# Antibody Fv variants against a Corynebacterium DUF5318 domain-containing protein

Target, the DUF5318 domain-containing protein (possibly a single domain of it): MVEFQGQISHRFARAKTLAAWRANKVKQDTICDADSLLLAAAKFHGVPASTPCPICNKTNLREVLWVYGDELKRAAGSARSLTEIEQFAAAGLTFTVHRVEVCTNCKWNYLLMTAIAAPSYKSDT

Starting Fv, numbered sequentially along each chain: VH: QVQLRESGPGLVKPSQTLSLTCTVSGDSVSNERNWWNWIRQRPGRGLEWIGYIDYSGTTQYNPSLRSRIAISLETAKNQLSLRLSSVSAADTAIYYCARATPVGKTLVGPLKIGFWGQGTLVTVSS VL: DIQMTQSPSSLSASVGDRVTITCRASHNVYDRLNWYQQKPGKAPKLLIYAVSNLQSGVPSRFSGSGSRTDFTLTISSLQPEDFAAYYCQQNVYSQFTFGQGTRLEIK

Here is the predicted structure of the unmutated complex.
Amino acid sequence: MVEFQGQISHRFARAKTLAAWRANKVKQDTICDADSLLLAAAKFHGVPASTPCPICNKTNLREVLWVYGDELKRAAGSARSLTEIEQFAAAGLTFTVHRVEVCTNCKWNYLLMTAIAAPSYKSDT
Amino acid sequence: QVQLRESGPGLVKPSQTLSLTCTVSGDSVSNERNWWNWIRQRPGRGLEWIGYIDYSGTTQYNPSLRSRIAISLETAKNQLSLRLSSVSAADTAIYYCARATPVGKTLVGPLKIGFWGQGTLVTVSS
Amino acid sequence: DIQMTQSPSSLSASVGDRVTITCRASHNVYDRLNWYQQKPGKAPKLLIYAVSNLQSGVPSRFSGSGSRTDFTLTISSLQPEDFAAYYCQQNVYSQFTFGQGTRLEIK
Repeated sequence: MVEFQGQISHRFARAKTLAAWRANKVKQDTICDADSLLLAAAKFHGVPASTPCPICNKTNLREVLWVYGDELKRAAGSARSLTEIEQFAAAGLTFTVHRVEVCTNCKWNYLLMTAIAAPSYKSDT
Repeated sequence: QVQLRESGPGLVKPSQTLSLTCTVSGDSVSNERNWWNWIRQRPGRGLEWIGYIDYSGTTQYNPSLRSRIAISLETAKNQLSLRLSSVSAADTAIYYCARATPVGKTLVGPLKIGFWGQGTLVTVSS
Repeated sequence: DIQMTQSPSSLSASVGDRVTITCRASHNVYDRLNWYQQKPGKAPKLLIYAVSNLQSGVPSRFSGSGSRTDFTLTISSLQPEDFAAYYCQQNVYSQFTFGQGTRLEIK
């Protein structure tokens, strides 16, 4: 079992960024800047979301769970499934998870939420 | 204007723990865009990354030094620190703290190290 | 572990020369590669980020190119202030790994 702790939502910052783009205060190429690694992660390891891209409206977003933290050793800095995250937590690891949305058409991307993943029985002690 | 300043003892005895502090001005150690790094350079050698800590306290360490490193934030003083245990002459180096940030407007993607402290020399000697 | 190998380790050149320094990664680092300059007794300074983007204030004679594992820093017309050490650095896999450095000396 995995427990997510200390969740931080970035949805207000996302809304502010989109409002600035709609008002022409931010150029599209500065926010549609997903790099090749993030695009590959979205295509290969992403989970489709039901929401369309807020910039191009041509495809639905994909969500990527990005993990990092020293306990993960070689797995740190990679995109993982929820099942893999549960397996890391079951092995007794504590680490950070970033939930990131990506548009594979226009390269919009945003960090939606951060959380610490931990074993649920360890958090009870 | 962001400024970073390393401080700590310039001389450490073998087998002791090296302790350094980086004082940050013009930015917050709690800023979610910031990845705070320690990097060192031995005399006549290249740059060696030690590790980083982000705003949430999540750390990553150089695998070759991992067992001896502890990096932490002191948010009340707007500082980060490095502890390196069991030092030897091989740990004599200039130690830098540095701020890495995302290159884009959003919080994800490539990072760049845009700001460096001036460095502090630490000598490990009997 | 990611290994970053620079070539050459040292280089002598004259003012006005075109200089090329290469960096090879042991694994695909995508476009997450930066270049730094360090003058003697000074902290390093960022030159180029994400392969080809010039940091603000860096002269246009510096350029970067490459992809995946093979990267190049080019100085199109060497100036006296460009004699320094140069480092590539990757930021994939939750590690920041530097190349061993290239010393650029005056001929």

All structures and binding outcomes here were computed, and none was tested experimentally.

## 1. Light-chain position 93

The candidate carrying light-chain Tyr93→Gly was predicted to bind on par with the template, the starting Fv. This CDR-L3 tyrosine only grazed target Ala76 and Gly77, as did glycine, suggesting that the ring contributed little. The replacement was not kept.

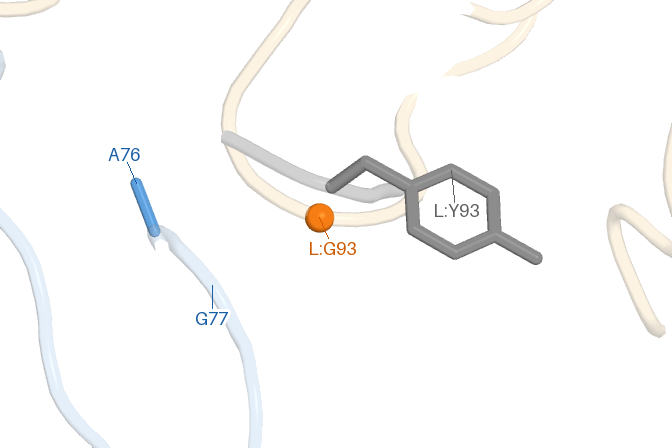
Light-chain Tyr93→Gly beside target Ala76 and Gly77, with the old side chain in gray, the new in orange and target residues in blue. Throughout, dashed lines are the polar contacts of just the one model drawn; the text goes by what most predictions agree on, which may be fewer bonds.

## 2. Heavy-chain position 105

With heavy-chain Lys105→Ala, the complex was predicted to hold much as before. The CDR-H3 lysine lay loosely against target Val26, Thr30 and Asp33, whereas alanine hydrogen-bonded to Asp33 through its backbone. The long, positive side chain appeared dispensable, but the template stood.

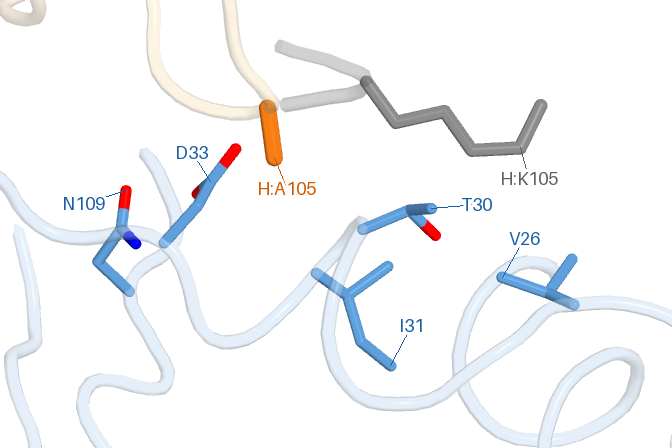
Heavy-chain Lys105→Ala near target Val26, Thr30 and Asp33.

## 3. Heavy-chain position 61

Heavy-chain Tyr61→Lys was predicted to be favorable for binding. Both residues at this CDR-H2 position rested against target Asp70 and hydrogen-bonded to it through the backbone. No new salt bridge appeared, so the contacts did not explain the gain. This candidate became the template.

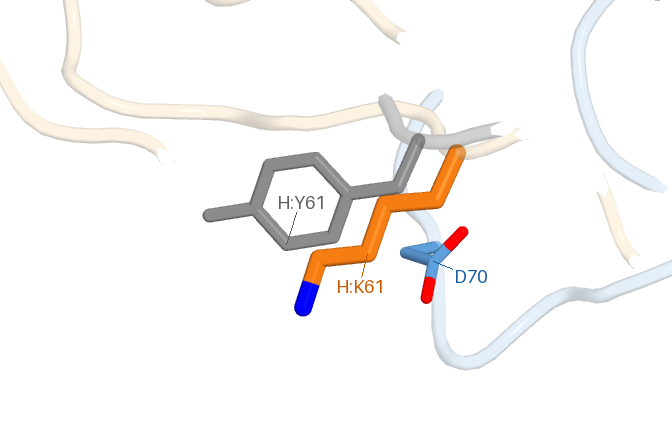
Heavy-chain Tyr61→Lys beside target Asp70.

## 4. Heavy-chain position 105

The candidate with heavy-chain Lys105→Thr was expected to bind about as tightly as the template. Where lysine had made only glancing contact, threonine hydrogen-bonded to the backbone of target Thr30, used its own backbone to bond to Asp33, and leaned against Tyr110. Heavy-chain Trp35 meanwhile lost its packing with target Tyr68, possibly offsetting these gains. The replacement was set aside.

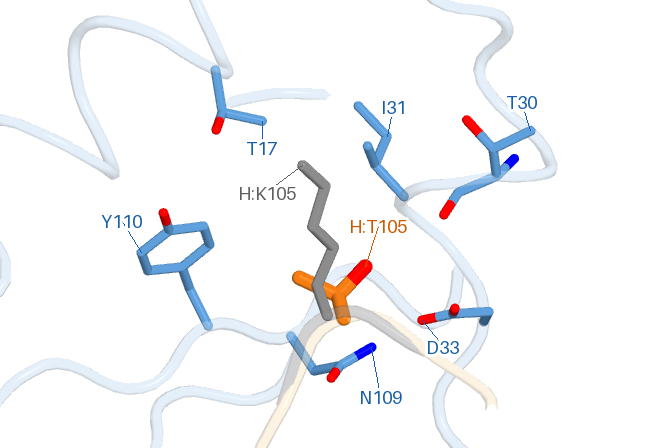
Heavy-chain Lys105→Thr among target Thr30, Ile31, Asp33 and Tyr110.

## 5. Heavy-chain position 32

After heavy-chain Glu32→Asp, the modelled complex remained about as stable. Either acid at this CDR-H1 position merely brushed target His10, so side-chain length seemed to matter little. The contact between heavy-chain Trp35 and target Tyr68 again lapsed, and the template was retained.

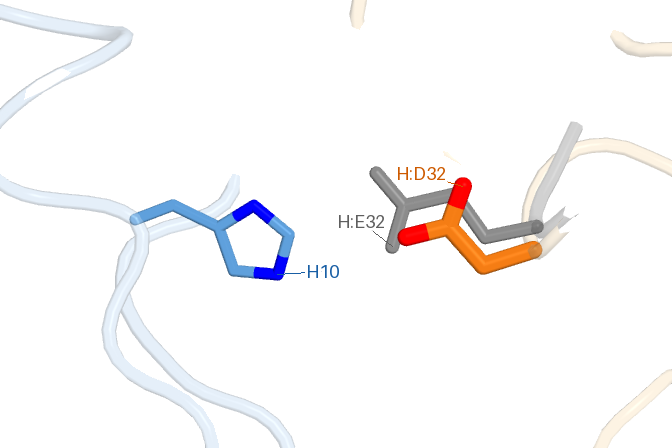
Heavy-chain Glu32→Asp beside target His10.

## 6. CDR-H3, CDR-L1 and CDR-L3

Heavy-chain Leu107→Asn and Pro110→Gly, with light-chain Asp31→Val and Ser94→Asn, were predicted to be strongly unfavorable for binding. The candidate could not be placed reliably on the target and was discarded.

In the template, heavy-chain Leu107 covered target His98 and Leu111, and heavy-chain Pro110 met target Asp35. Light-chain Asp31 skimmed target Ser36, while light-chain Ser94 touched target Ala76 and hydrogen-bonded to the Gly77 backbone. Losing a nonpolar contact and loosening CDR-H3 were plausible causes, though no replacement was isolated.

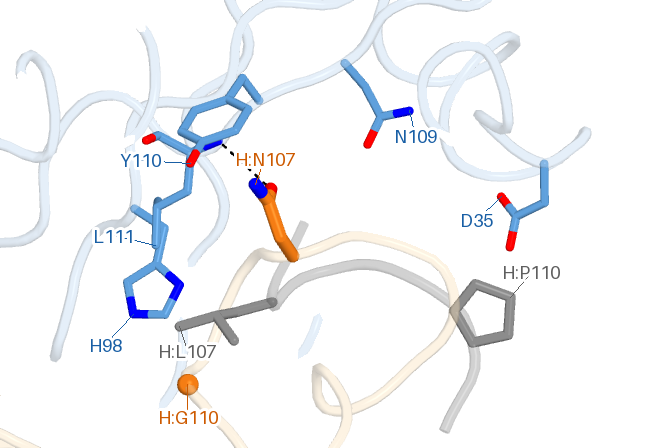
Heavy-chain Leu107→Asn and Pro110→Gly near target Asp35, His98 and Leu111.

## 7. CDR-H2, CDR-H3 and CDR-L3

The candidate combining heavy-chain Thr59→Ser, Gln60→Arg and Val108→Ile with light-chain Tyr93→Phe was predicted to bind more loosely than the template. Heavy-chain Ser59 lost the backbone-to-backbone hydrogen bond with target Asp70, and heavy-chain Arg60 lay against target Tyr68 instead of bonding to the Gly69 backbone.

Heavy-chain Ile108 kept valine's contacts with target Leu38, His98 and Val100 but lost Trp66 and Tyr68. Light-chain Phe93 gave up packing against target Ser78. Poorer backbone pairing or a poorer nonpolar fit could have been responsible, and nothing was carried forward.

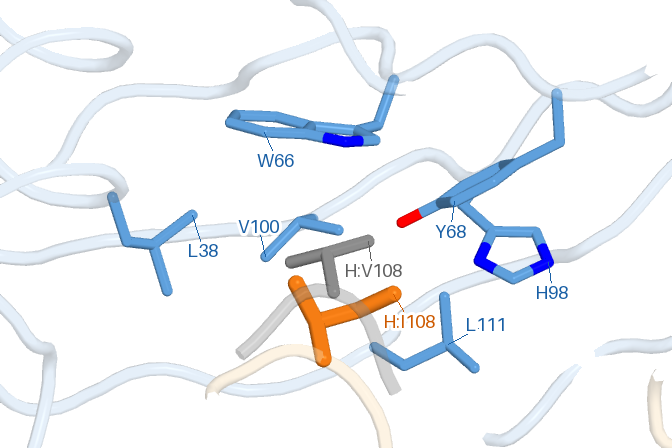
Heavy-chain Val108→Ile among target Leu38, Trp66, Tyr68, His98 and Val100.

## 8. Heavy-chain position 105

Owing to heavy-chain Lys105→Asp, the complex was predicted to weaken sharply, and no dependable binding mode emerged. Lysine had sat near target Thr30, Ile31 and Asp33. Since alanine and threonine were tolerated, repulsion from Asp33 was a likelier cause than loss of the positive charge. The template kept its lysine.

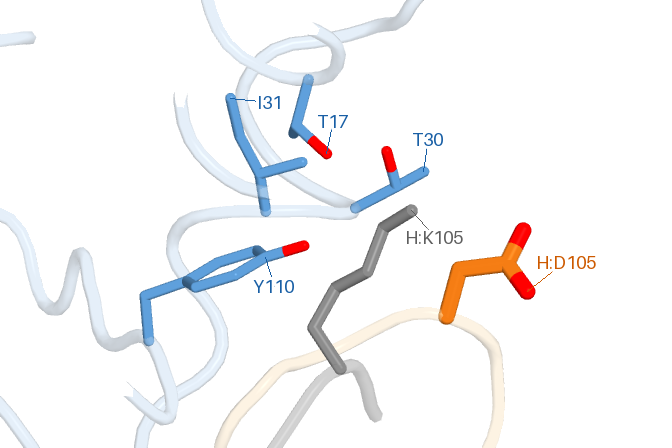
Heavy-chain Lys105→Asp, laid onto the template's pose, near target Thr30, Ile31 and Tyr110.

## 9. CDR-H2, CDR-L1 and CDR-L3

Heavy-chain Thr58→Asn and Thr59→Gly, with light-chain Arg32→Gly and Tyr93→Arg, were computed to be highly unfavorable for binding. The candidate's position on the target was uncertain, and it was dropped.

Heavy-chain Thr58 had packed against target Tyr68 and hydrogen-bonded to Thr96, while heavy-chain Thr59 paired with the target Asp70 backbone. Light-chain Arg32 had formed a salt bridge with target Asp35 and touched Leu37, and light-chain Tyr93 had met target Ser78. Glycine cannot supply that salt bridge, but the simultaneous replacements left the cause unresolved.

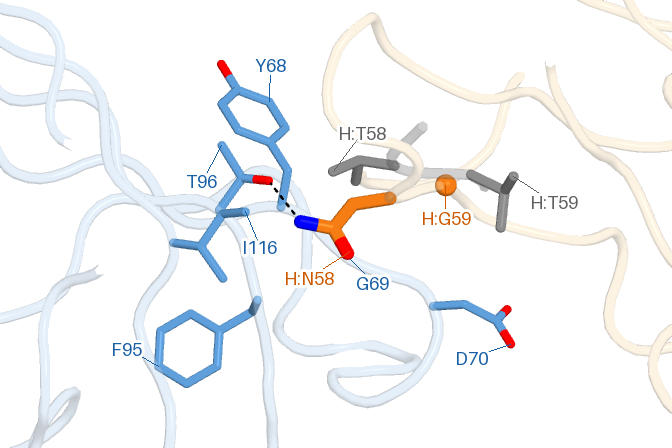
Heavy-chain Thr58→Asn and Thr59→Gly near target Tyr68, Asp70 and Thr96.

## 10. CDR-H1, CDR-H3 and CDR-L1

The candidate with heavy-chain Trp35→Leu and Gly109→Lys and light-chain Tyr30→Gln and Arg32→Leu was expected to bind far more loosely than the template. It yielded no trustworthy pose and was not kept.

The replacements removed the heavy-chain ring that met target Tyr68, the light-chain ring over target Ser36 and Leu37, and the charge paired with target Asp35. They also put a long, charged side chain at heavy-chain position 109, which had no stable target contact. Any of these could have contributed.

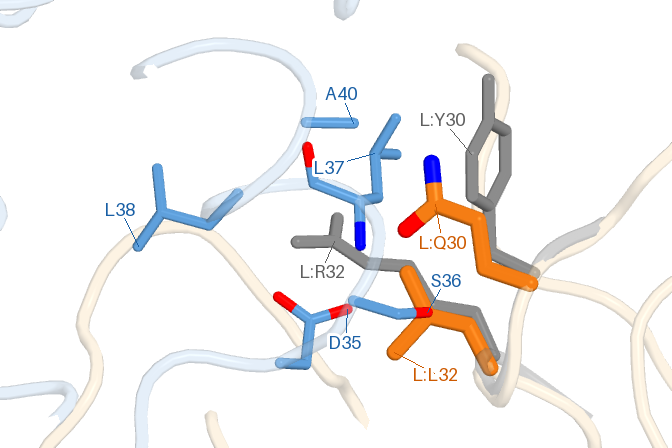
Light-chain Tyr30→Gln and Arg32→Leu, laid onto the template's pose, near target Asp35, Ser36 and Leu37.

## 11. Heavy-chain position 109

With heavy-chain Gly109→Val, the predicted strength of the complex was essentially unchanged. Neither residue engaged the target consistently, although heavy-chain Tyr55 gained packing with target Ile8. This CDR-H3 position apparently had room for a small branched side chain, but glycine was retained.

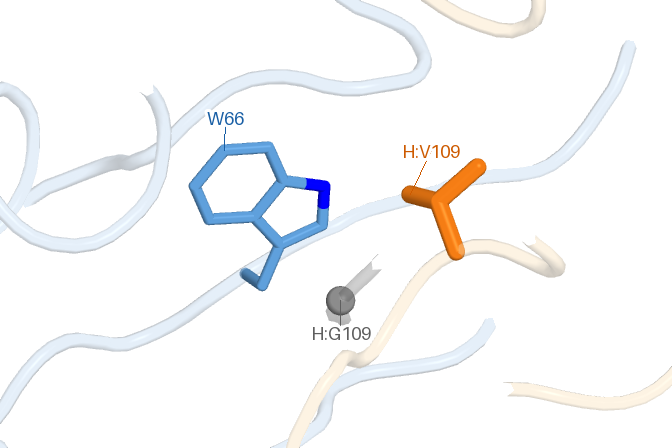
Heavy-chain Gly109→Val near target Trp66, with the old binder laid onto the new pose.

## 12. CDR-H1 and CDR-H3

Heavy-chain Glu32→Asp, Trp35→Phe, Lys105→Thr and Leu107→Pro were together predicted to be favorable for binding. Heavy-chain Asp32 still grazed target His10, heavy-chain Phe35 preserved the contact with target Tyr68, and heavy-chain Pro107 preserved those with target His98 and Leu111. Unlike lysine, heavy-chain Thr105 hydrogen-bonded to target Asp33 through both backbone and side chain, and nestled against Asn109 and Tyr110.

Elsewhere, heavy-chain Asp54 gained packing and a hydrogen bond with target Tyr68, and heavy-chain Gln60 bonded to the target Asp70 backbone. The smaller aromatic ring may have let CDR-H2 approach, and proline may have steadied CDR-H3. Neither was tried alone, and the other two replacements had been neutral singly, so the gain belonged to the combination. It became the template.

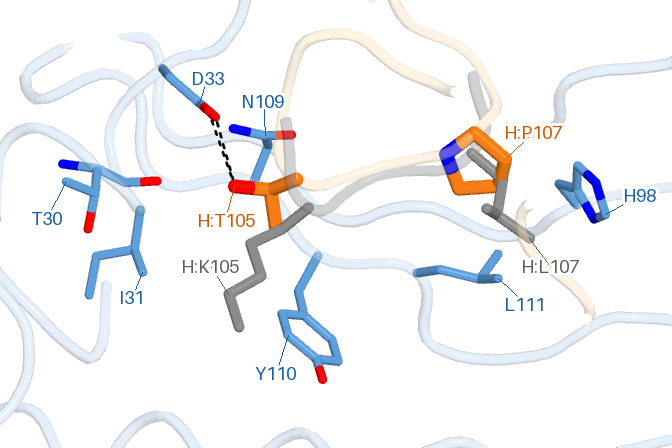
Heavy-chain Lys105→Thr and Leu107→Pro near target Asp33, His98, Asn109, Tyr110 and Leu111.

## 13. The heavy-chain CDRs

The candidate carrying heavy-chain Asp32→Gly, Tyr55→Gly, Lys61→Tyr and Thr105→Arg was predicted to be on par with the template. The glycines gave up only marginal contacts, with target His10 and with Ile8 and Thr114, respectively. Heavy-chain Tyr61 kept the interactions with target Asp70. Heavy-chain Arg105 traded threonine's hydrogen bonds and packing for contact with target Ile31, suggesting that those bonds were not essential. The template was unchanged.

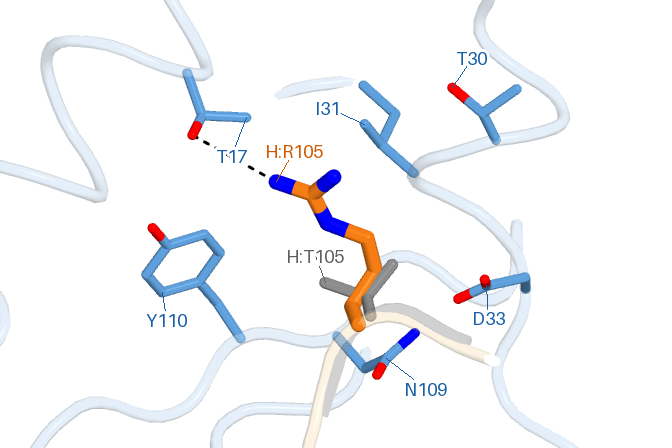
Heavy-chain Thr105→Arg among target Ile31, Asp33, Asn109 and Tyr110.

## 14. CDR-H2 and CDR-L1

Owing to heavy-chain Thr58→Lys and Thr59→Arg and light-chain Tyr30→Leu and Arg32→Phe, the modelled complex weakened greatly. No credible pose was found, and the candidate was rejected. Long, positive side chains may have crowded the CDR-H2 contact with target Tyr68, Asp70 and Thr96. In CDR-L1, the ring over target Ser36 and Leu37 was gone, and phenylalanine could not pair with target Asp35. These effects could not be separated.

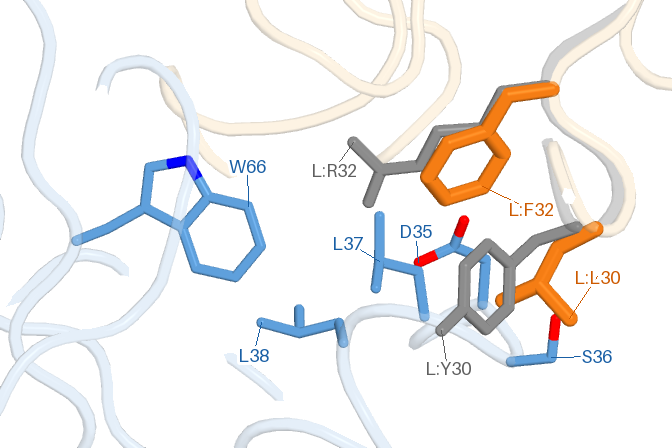
Light-chain Tyr30→Leu and Arg32→Phe, laid onto the template's pose, near target Asp35, Ser36 and Leu37.

## 15. CDR-H1, CDR-H2, CDR-L1 and CDR-L3

Heavy-chain Phe35→Leu and Tyr55→Phe, with light-chain Asp31→Ser and Ser94→Asn, were predicted to be neutral for binding. Heavy-chain Leu35 lost target Tyr68, while heavy-chain Phe55 settled more closely against target Ile8. Light-chain position 31 shifted its faint contact from target Ser36 to Asp35.

Light-chain Asn94 exchanged serine's hydrogen bond to the target Gly77 backbone for one to Trp66, and packed against Tyr68 and Gly77. Gains and losses may have balanced. Heavy-chain Leu35 and light-chain Asn94, present in candidates 10 and 6 respectively, were thus tolerated in this setting, but nothing was adopted.

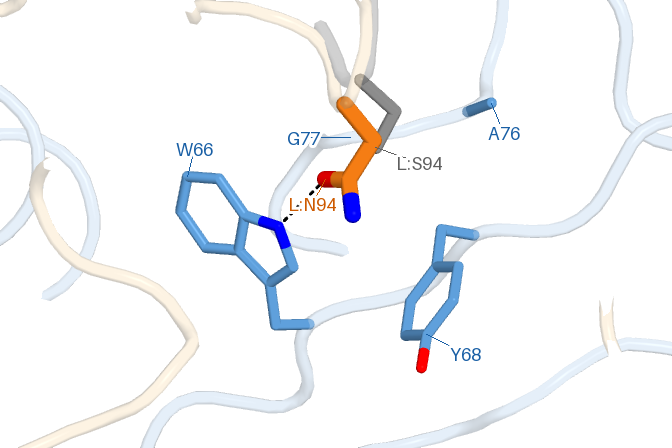
Light-chain Ser94→Asn among target Trp66, Tyr68, Ala76 and Gly77.

## 16. Heavy-chain position 61

The candidate with heavy-chain Lys61→Tyr was expected to bind about as well as the template. The backbone hydrogen bond and packing with target Asp70 persisted. The advantage of lysine in candidate 3 therefore seemed to depend on the surrounding sequence, though lysine was retained.

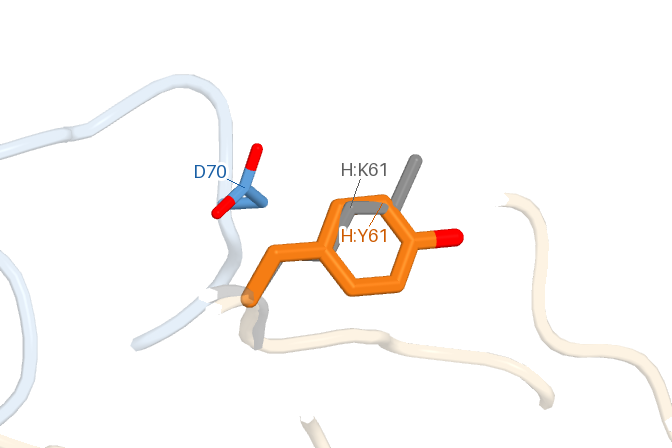
Heavy-chain Lys61→Tyr beside target Asp70.

## Final design

Candidate 12 was the best overall, with a confidently modelled interface and far better predicted binding than the starting Fv. It carried heavy-chain Glu32→Asp, Trp35→Phe, Tyr61→Lys, Lys105→Thr and Leu107→Pro, with the light chain unchanged.

Final sequence: VH: QVQLRESGPGLVKPSQTLSLTCTVSGDSVSNDRNFWNWIRQRPGRGLEWIGYIDYSGTTQKNPSLRSRIAISLETAKNQLSLRLSSVSAADTAIYYCARATPVGTTPVGPLKIGFWGQGTLVTVSS VL: DIQMTQSPSSLSASVGDRVTITCRASHNVYDRLNWYQQKPGKAPKLLIYAVSNLQSGVPSRFSGSGSRTDFTLTISSLQPEDFAAYYCQQNVYSQFTFGQGTRLEIK

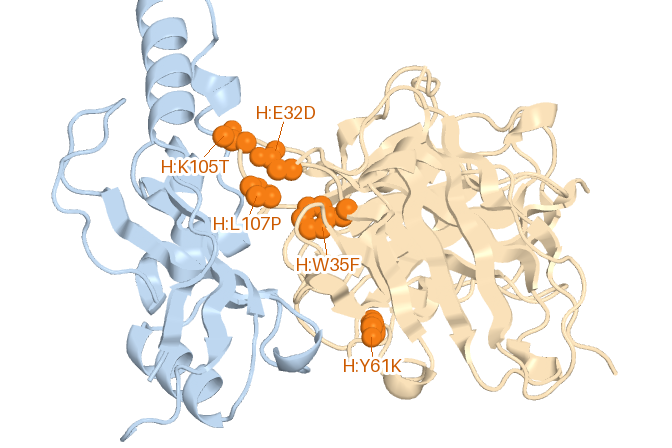
The final complex, with the target in pale blue, the binder in pale orange and side chains that differ from the start as orange spheres.

## What the predictions favored

In CDR-H3, the predictions favored compact nonpolar side chains, with heavy-chain Pro107 and Val108 covering the target surface around Leu38, Trp66, His98, Val100 and Leu111. Heavy-chain Thr106 added a hydrogen bond to target Asn109, and heavy-chain Pro110 rested against target Asp35. Heavy-chain position 105 accepted neutral or positive residues, with threonine making the closest fit.

Along target Tyr68 to Asp70, the favored arrangement was an aromatic ring at heavy-chain position 35, small polar residues at 54, 58 and 59, and glutamine at 60 bonding to the target backbone. The heavy-chain framework residue Arg66 formed a salt bridge with target Asp70. In the light chain, Tyr30 covered target Ser36 and Leu37, Arg32 paired with target Asp35, and position 94 suited a small hydrogen-bonding residue. Heavy-chain positions 32, 55 and 61 were more permissive.

The clearest feature to avoid was aspartate at heavy-chain position 105, beside target Asp33. Every candidate that replaced light-chain Arg32 or Tyr30, or heavy-chain Thr58 or Thr59, was also predicted to bind worse. Those replacements always came in groups, so the predictions favored preserving these residues as a set without showing which mattered most.